# Antibody substitutions at an interface with a Rhizobium antibiotic biosynthesis monooxygenase

Target monooxygenase: MSQQLTVIAHLVTWPEKVDEAKTAMLLLIEKTRSEDGCVDYDLHQDNDNPMEFTFYEIWKNRQAWEEHMEMPYLKEFVARGDEFFEIEPKIRFMAMISGRR

Starting antibody Fv, heavy (HC) and light (LC) variable domains: VH: EVQLLESGGGLVQPGGSLRLSCAASGFIFFIYRMSWVRQAPGKGLEWVSSIRFSGKRTYYADSVKGRFTISRDNSKNTLYLQMNSLRAEDTAVYYCARVSYGFDGNDLYIDVWGQGTTVTVSS VL: QAVLTQPASLSASPGASASLTCTLRSGINVESLAIYWYQQKPGSPPQYLLRYYSDSDKQQGSGVPSRFSGSKDASANAGILLISGLQSEDEADYYCMIQNSNKLVFGGGTKLTVL

Backbone model:
Amino acid sequence: MSQQLTVIAHLVTWPEKVDEAKTAMLLLIEKTRSEDGCVDYDLHQDNDNPMEFTFYEIWKNRQAWEEHMEMPYLKEFVARGDEFFEIEPKIRFMAMISGRR
Amino acid sequence: EVQLLESGGGLVQPGGSLRLSCAASGFIFFIYRMSWVRQAPGKGLEWVSSIRFSGKRTYYADSVKGRFTISRDNSKNTLYLQMNSLRAEDTAVYYCARVSYGFDGNDLYIDVWGQGTTVTVSS
Amino acid sequence: QAVLTQPASLSASPGASASLTCTLRSGINVESLAIYWYQQKPGSPPQYLLRYYSDSDKQQGSGVPSRFSGSKDASANAGILLISGLQSEDEADYYCMIQNSNKLVFGGGTKLTVL
């Protein structure tokens, strides 16, 4: 088994686009969690800054995440990125070293 | 491995046009801002243009605004620079550049450079 | 008026240190922004070296030796690239860069010769 991949994606919306972007991001959740390679896929909004969002993701391997990025619904979402987001997504790839409970 | 491969340079007369291409591989192209940076012979680096990840917002140096058009095709992992109304001072090596935000920072920087393609504007 | 000014050339001996300056135009405060440094060897594209905003907010490029470091001289309104323990392969052109809004701005570059 390939090592699981943790992905942290940080997104910052335009001030006037918080609700529209949140709605669009929430539509990704059910579809993404149905992907065979998806272990966890959770969207978070910052408690202090409503424009800031974080996807916490765990994938079976790097290839599973790359296949996710090729899904039509994700490409469609990213194509609207300049409409929603003030900056490019900040993405980190990590390996969980503590293990899961 | 991350790679940026430029093409489309060549010799052109003043007033002419060229289209540069940059093929990207080894990373998820459509989440990155991309830039063109040029270097005239024996001179320093000059930022030319940038384009945001979805391709709808673009930025230009004053020296090229109105003459150059940056674009991208995210389905082909390719960055473009359409150069019109070329002048002798546009003669340079043109670099494709990947722009990143550091995870801990909010400032833009170039983290990957291509090999460059040479444009010569001469009569 | 150039936004970033670098001396055109600098020479230093193997094993010594070189201090490369990048001076910002009046009206732009070096303390308010990060300074990026790039190395370019003849015939090759530039490569990212490091970023310096402050001692607690800095970044070394991947594979860049620790003998390369950044700092600022606020009284001179300048960013500084320090290269200690100079080696012959450090002979190159060095560029500073800053972000200005959605634009990137380079200095004119310094040619470092190691004699």
């Amino acid at each position: 088994m390939s090592q699981q991949l943790t992905v942290i994606a940080h997104l910052v919306t335009w001030p006037e686009k918080v609700d529209e972007a949140k709605t669009a991001m929430l539509l990704l959740i059910e579809k993404t969690r149905s992907e065979d390679g998806c272990v966890d896929y959770d969207l978070h909004q910052d408690n202090d800054n409503p424009m800031e969002f974080t996807f916490y993701e765990i994938w079976k391997n790097r290839q599973a995440w790359e296949e996710h990025m090729e899904m039509p619904y994700l490409k469609e979402f990213v194509a609207r990125g300049d409409e929603f987001f003030e900056i490019e997504p900040k993405i980190r790839f990590m390996a969980m070293i503590s293990g899961r409970r | 491995e991350v790679q940026l491969l430029e093409s489309g340079g060549g010799l052109v007369q003043p007033g002419g046009s060229l289209r540069l291409s940059c093929a990207a591989s080894g990373f998820i192209f459509f989440i990155y801002r991309m830039s063109w940076v040029r270097q005239a012979p024996g001179k320093g680096l000059e930022w030319v243009s940038s384009i945001r990840f979805s391709g709808k917002r673009t930025y230009y140096a004053d020296s090229v605004k109105g003459r150059f058009t940056i674009s991208r095709d995210n389905s082909k992992n390719t960055l473009y620079l359409q150069m019109n109304s070329l002048r002798a001072e546009d003669t340079a090596v043109y670099y494709c550049a990947r722009v990143s935000y550091g995870f801990d920072g909010n400032d833009l920087y170039i983290d990957v450079w291509g090999q460059g393609t040479t444009v010569t504007v001469s009569s | 008026q150039a936004v970033l000014t670098q001396p055109a050339s600098l020479s230093a001996s193997p094993g010594a240190s070189a201090s490369l300056t990048c001076t910002l135009r009046s009206g732009i405060n070096v303390e308010s922004l990060a300074i990026y440094w790039y190395q370019q060897k003849p015939g090759s594209p530039p490569q990212y070296l490091l970023r310096y905003y402050s001692d607690s907010d800095k970044q070394q490029g991947s594979g860049v030796p620790s003998r390369f470091s950044g700092s600022k001289d606020a009284s001179a309104n300048a960013g500084i690239l320090l290269i200690s323990g100079l080696q012959s392969e450090d002979e190159a052109d060095y560029y500073c860069m800053i972000q200005n809004s959605n634009k990137l701005v380079f200095g004119g570059g310094t040619k470092l010769t190691v004699l």

All structures and changes in binding described here were computed rather than measured. Numbering is sequential along each chain; antibody residues carry a chain label, and unlabelled residues belong to the target.

The site combined a helical surface (W65, M69, V78, D82), a loop (F85 to P89) and nearby strands (I8, K90, R92). The three HC binding loops, CDR-H1 to CDR-H3, made the starting contacts, with none assigned to the LC.

## The loops across the site

For I to K at HC position 31 with G to W at 105, the model expected binding to fall sharply. HC I31 had grazed M69, E88, P89 and I91, and the HC G105 backbone had hydrogen-bonded to K90. The mutant could not be placed reliably, so the cause remained unclear.

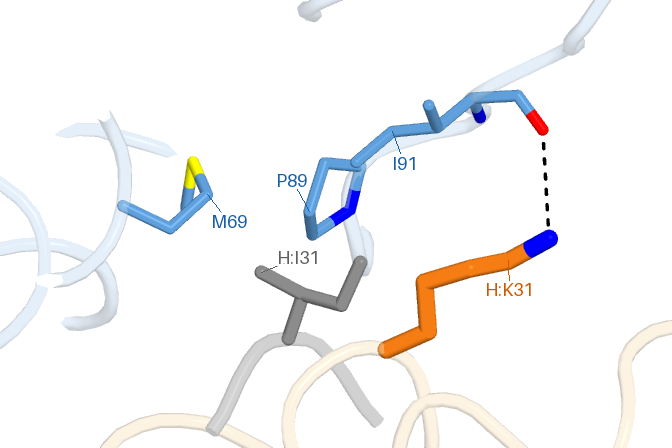
I to K at HC position 31 near M69, P89 and I91, with the old side chain gray, the new one orange and target residues blue. Only one of the repeated predictions is pictured each time, with dashes for its possible hydrogen bonds; the text follows the consensus of the predictions, so the two can differ.

S to P at HC position 54, G to A at 55 and F to L at 103 had a strongly unfavorable predicted effect. No dependable complex emerged. HC S54 and HC G55 had both hydrogen-bonded to D82, an arrangement that proline, lacking a hydroxyl and a backbone NH, may have disrupted.

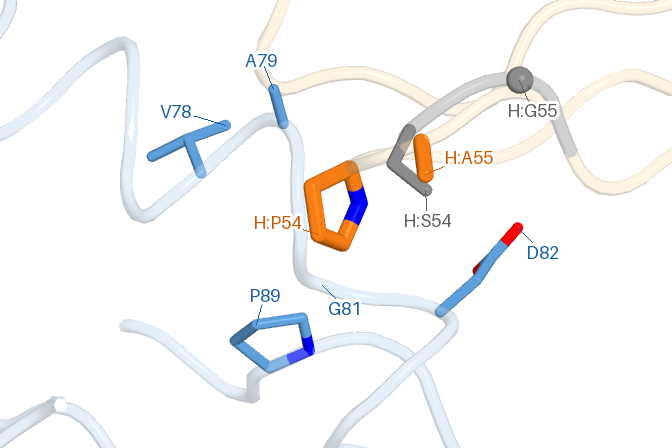
S to P at HC position 54 and G to A at 55, near A79 and D82.

With F to K at HC position 53, modelled binding was far weaker than in the running best. The ring had rested against V78, G81, E88 and P89, whereas lysine retained only E88, and HC R52 lost its salt bridge to that residue. A flexible, charged side chain apparently could not fill this largely nonpolar patch.

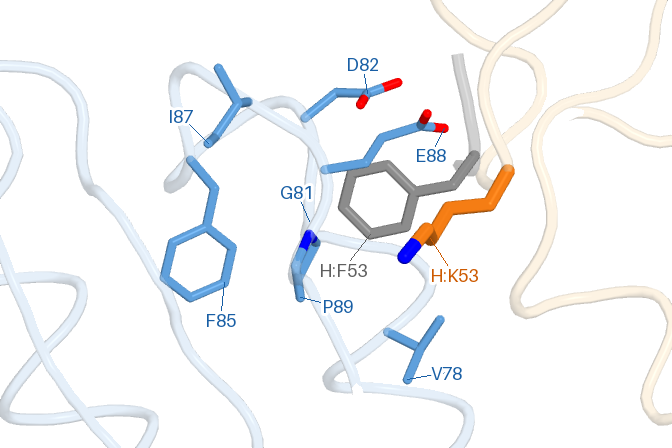
F to K at HC position 53, near V78, G81, E88 and P89.

Following F to L at HC position 30, R to K at 57 and Y to H at 101, predicted binding was reduced. Leucine kept M69 and V78, but lysine lost W14 and histidine lost I87. The smaller side chains may have covered too little surface.

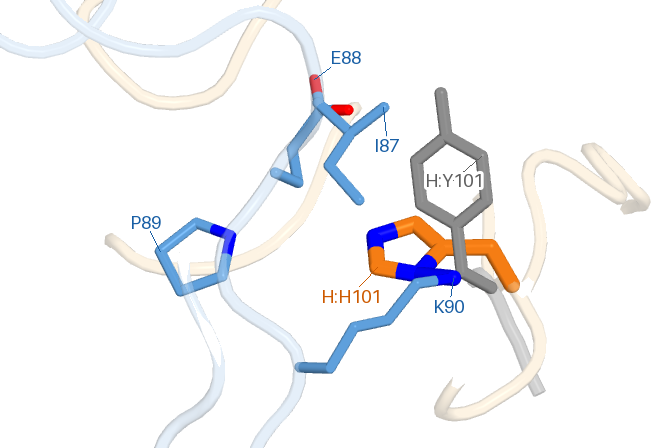
Y to H at HC position 101, near I87, E88 and K90.

## The helical surface and the K90 region

I to V at HC position 28 with N to L at 106 appeared to leave computed binding about the same. Valine touched M69 as well as W65, while leucine traded a hydrogen bond to K90 for packing against I87. The starting design remained the running best.

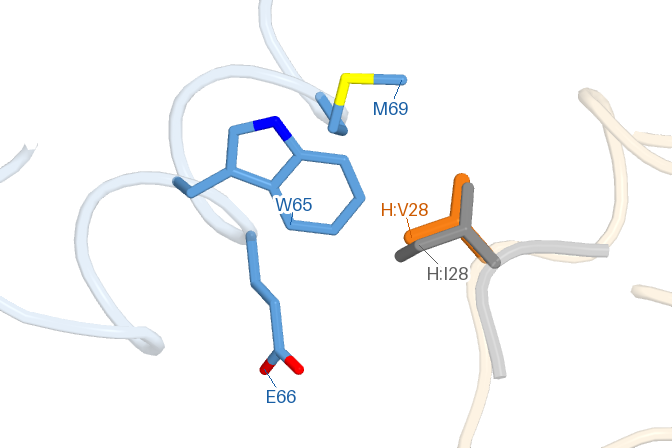
I to V at HC position 28, near W65, E66 and M69.

For F to Y at HC position 30, the model expected binding to rise. Tyrosine preserved the packing against M69 and V78, reached K75 and hydrogen-bonded to the M69 backbone. Its hydroxyl probably added a polar anchor without sacrificing the ring's fit. This mutant became the running best.

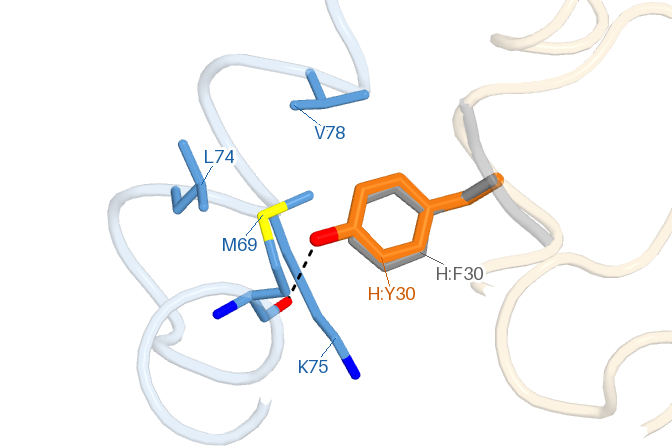
F to Y at HC position 30, near M69, K75 and V78.

S to Q at HC position 54 with G to Y at 102 had a favorable predicted effect, and both were carried forward. Glutamine gave up serine's side-chain hydrogen bonding to D82, but bonded through its backbone and reached V78. HC Y102, like the glycine, only brushed K90, although HC F103 gained a backbone hydrogen bond to K90 and contact with I91. Either substitution could have been responsible.

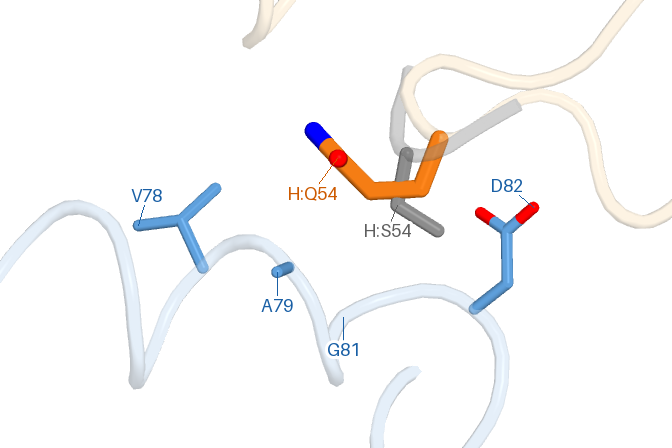
S to Q at HC position 54, near V78, A79 and D82.

In the mutant with Y to M at HC position 30 and Y to R at 101, modelled binding was far weaker than in the running best. Methionine kept V78 but lost M69 and K75. Arginine, despite its complementary charge, lost the tyrosine's packing and hydrogen bond with E88. Both losses plausibly contributed.

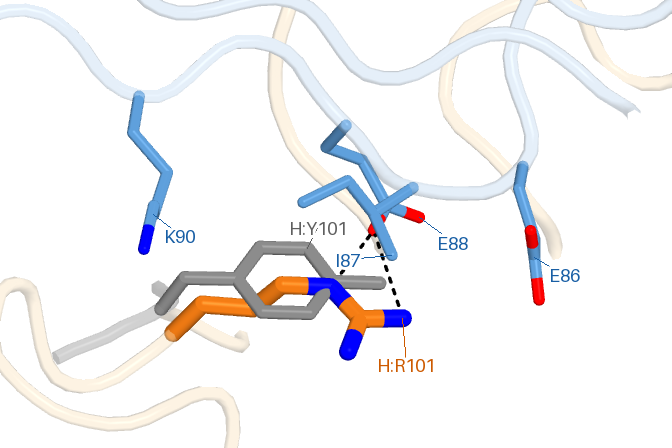
Y to R at HC position 101, near I87, E88 and K90.

Following K to R at HC position 56, G to L at 105 and N to V at 106, predicted binding was greatly reduced. Arginine preserved the D82 contacts, and valine lost only marginal ones. Leucine forfeited glycine's backbone hydrogen bond to K90, suggesting, without proving, that this part of the loop tolerated little bulk.

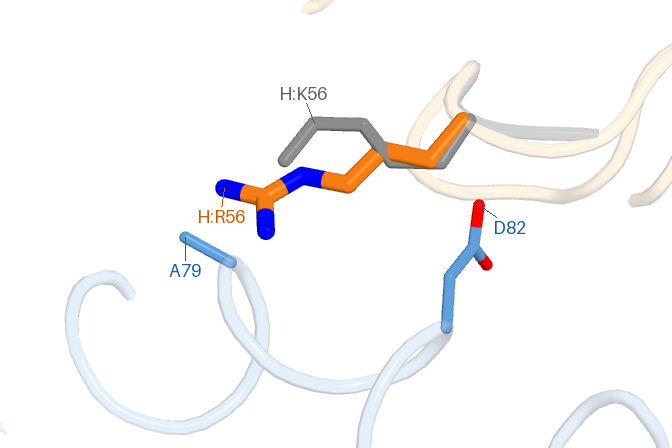
K to R at HC position 56, near A79 and D82.

## The strands and the E88 loop

F to W at HC position 103 appeared to have little effect on computed binding. The larger ring kept K90, I91 and R92 and added I8, but the extra contact brought no clear benefit. The running best was unchanged.

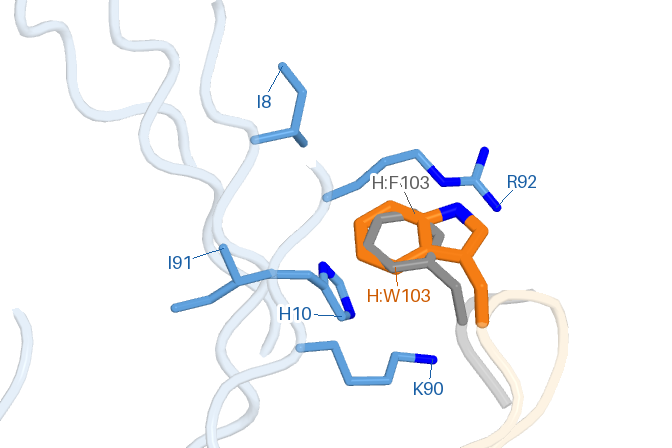
F to W at HC position 103, near I8, K90, I91 and R92.

For R to Y at HC position 57, Y to V at 101 and F to W at 103, the model expected binding to rise, and all three were retained. Tyrosine lay against D82 as well as W14, valine kept I87 and K90 but released E88, and tryptophan again reached I8. Since tryptophan alone had been neutral, the gain probably involved the other substitutions, perhaps through aromatic packing against W14.

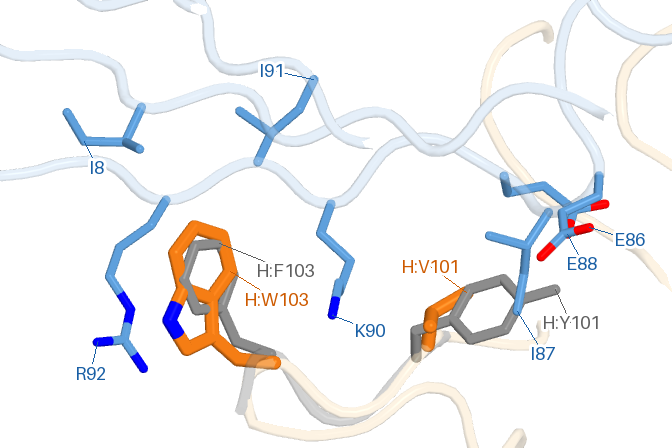
F to W at HC position 103 and Y to V at 101, near I8, I87, K90 and R92.

F to I at HC position 53 had a strongly unfavorable predicted effect. Isoleucine touched G81 and E88 but lost V78, D82, P89 and the backbone hydrogen bond to E88. Together with the lysine mutant, this suggested that the ring's shape and reach mattered beyond hydrophobicity alone.

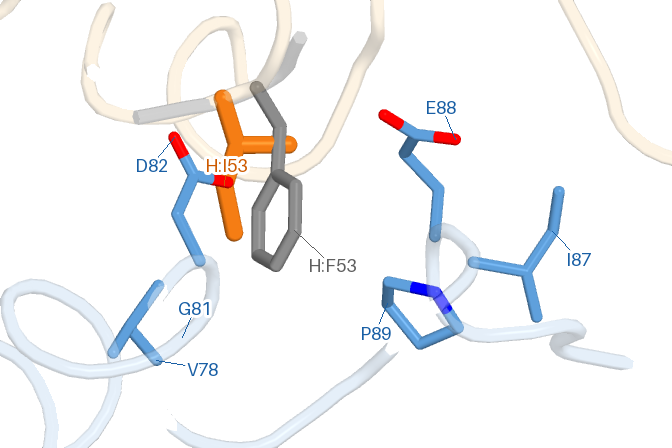
F to I at HC position 53, near V78, D82, E88 and P89.

With N to D at HC position 106, modelled binding was about as strong as in the running best, which kept asparagine. Contact with I87 persisted, and the hydrogen bond to K90 became a salt bridge. The cost of desolvating the new charge may have offset its attraction.

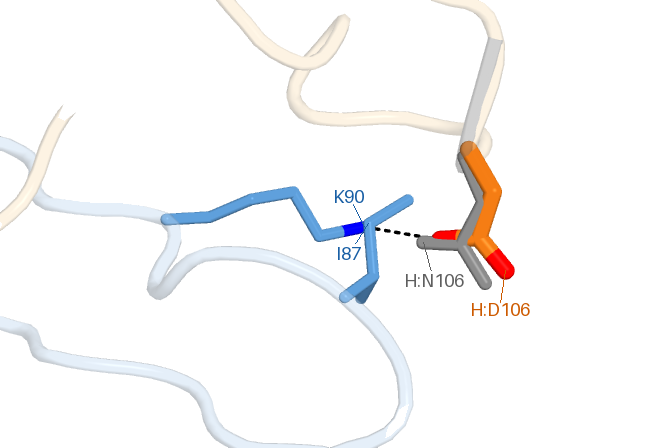
N to D at HC position 106, near I87 and K90.

Following W to I at HC position 103, predicted binding was essentially unaltered, and tryptophan stayed. Isoleucine kept only R92, losing I8, I91 and K90, including the backbone hydrogen bond. The contacts did not explain this tolerance.

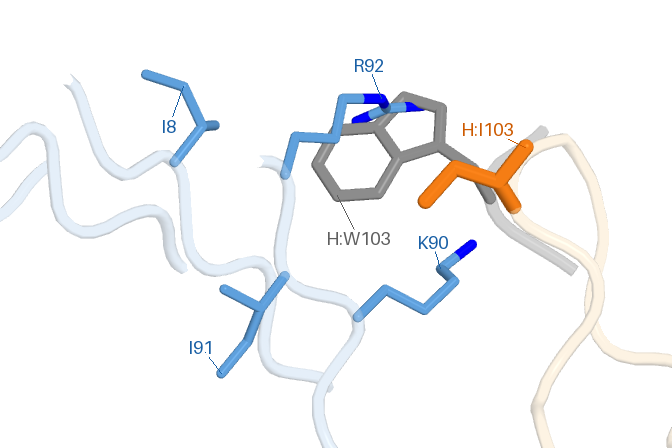
W to I at HC position 103, near I8, K90, I91 and R92.

R to F at HC position 52, F to Y at 53 and Q to P at 54 appeared to impair computed binding severely. The antibody adopted a different pose, without arginine's salt bridges to D82 and E88 or its hydrogen bonds to the F85 and E86 backbone. Tyrosine retained only V78, and proline only D82. Removing a cation from this acidic patch was a plausible cause, although it was not isolated.

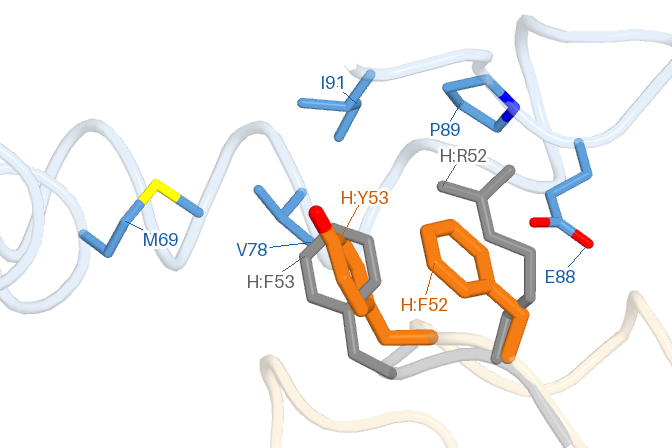
R to F at HC position 52 and F to Y at 53, near V78, E88 and P89, with the old binder superposed on the new pose.

For R to N at HC position 33, the model expected binding to fall. The salt bridge to E88 became a hydrogen bond, and HC F53 lost its backbone bond to the same residue. The shorter, neutral amide was probably a poorer partner for the carboxylate.

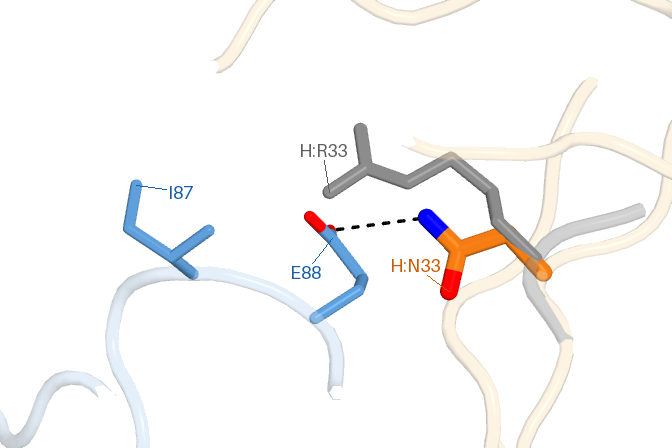
R to N at HC position 33, near I87 and E88.

## The whole interface

The best design overall carried HC Y30, Q54, Y57, V101, Y102 and W103, and was predicted to bind far better than the starting antibody.

Final sequence: VH: EVQLLESGGGLVQPGGSLRLSCAASGFIFYIYRMSWVRQAPGKGLEWVSSIRFQGKYTYYADSVKGRFTISRDNSKNTLYLQMNSLRAEDTAVYYCARVSVYWDGNDLYIDVWGQGTTVTVSS VL: QAVLTQPASLSASPGASASLTCTLRSGINVESLAIYWYQQKPGSPPQYLLRYYSDSDKQQGSGVPSRFSGSKDASANAGILLISGLQSEDEADYYCMIQNSNKLVFGGGTKLTVL

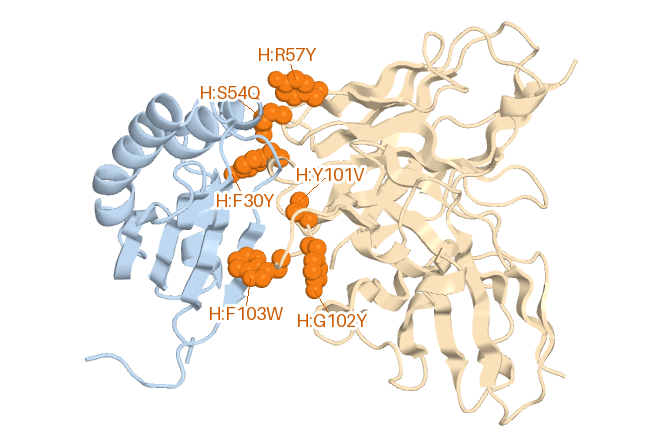
The final complex, with the target pale blue, the binder pale orange and side chains that differ from the start as orange spheres.

The predictions favored aromatic rings around V78 and positive charge facing D82 and E88. Single substitutions supported phenylalanine at HC position 53, tyrosine at 30 and arginine at 33. Combined substitutions supported, less directly, arginine at HC position 52, glycine at 105 with its backbone bond to K90, and glutamine at 54 and tyrosine at 57 around D82.

HC position 103 accepted aromatic or branched hydrophobic side chains, and 106 accepted asparagine or aspartate, so an added contact did not guarantee a predicted gain. The predictions argued against lysine or isoleucine at HC position 53 and asparagine at 33. More tentatively, they disfavored loss of charge at 52, proline at 54 and bulk at 105.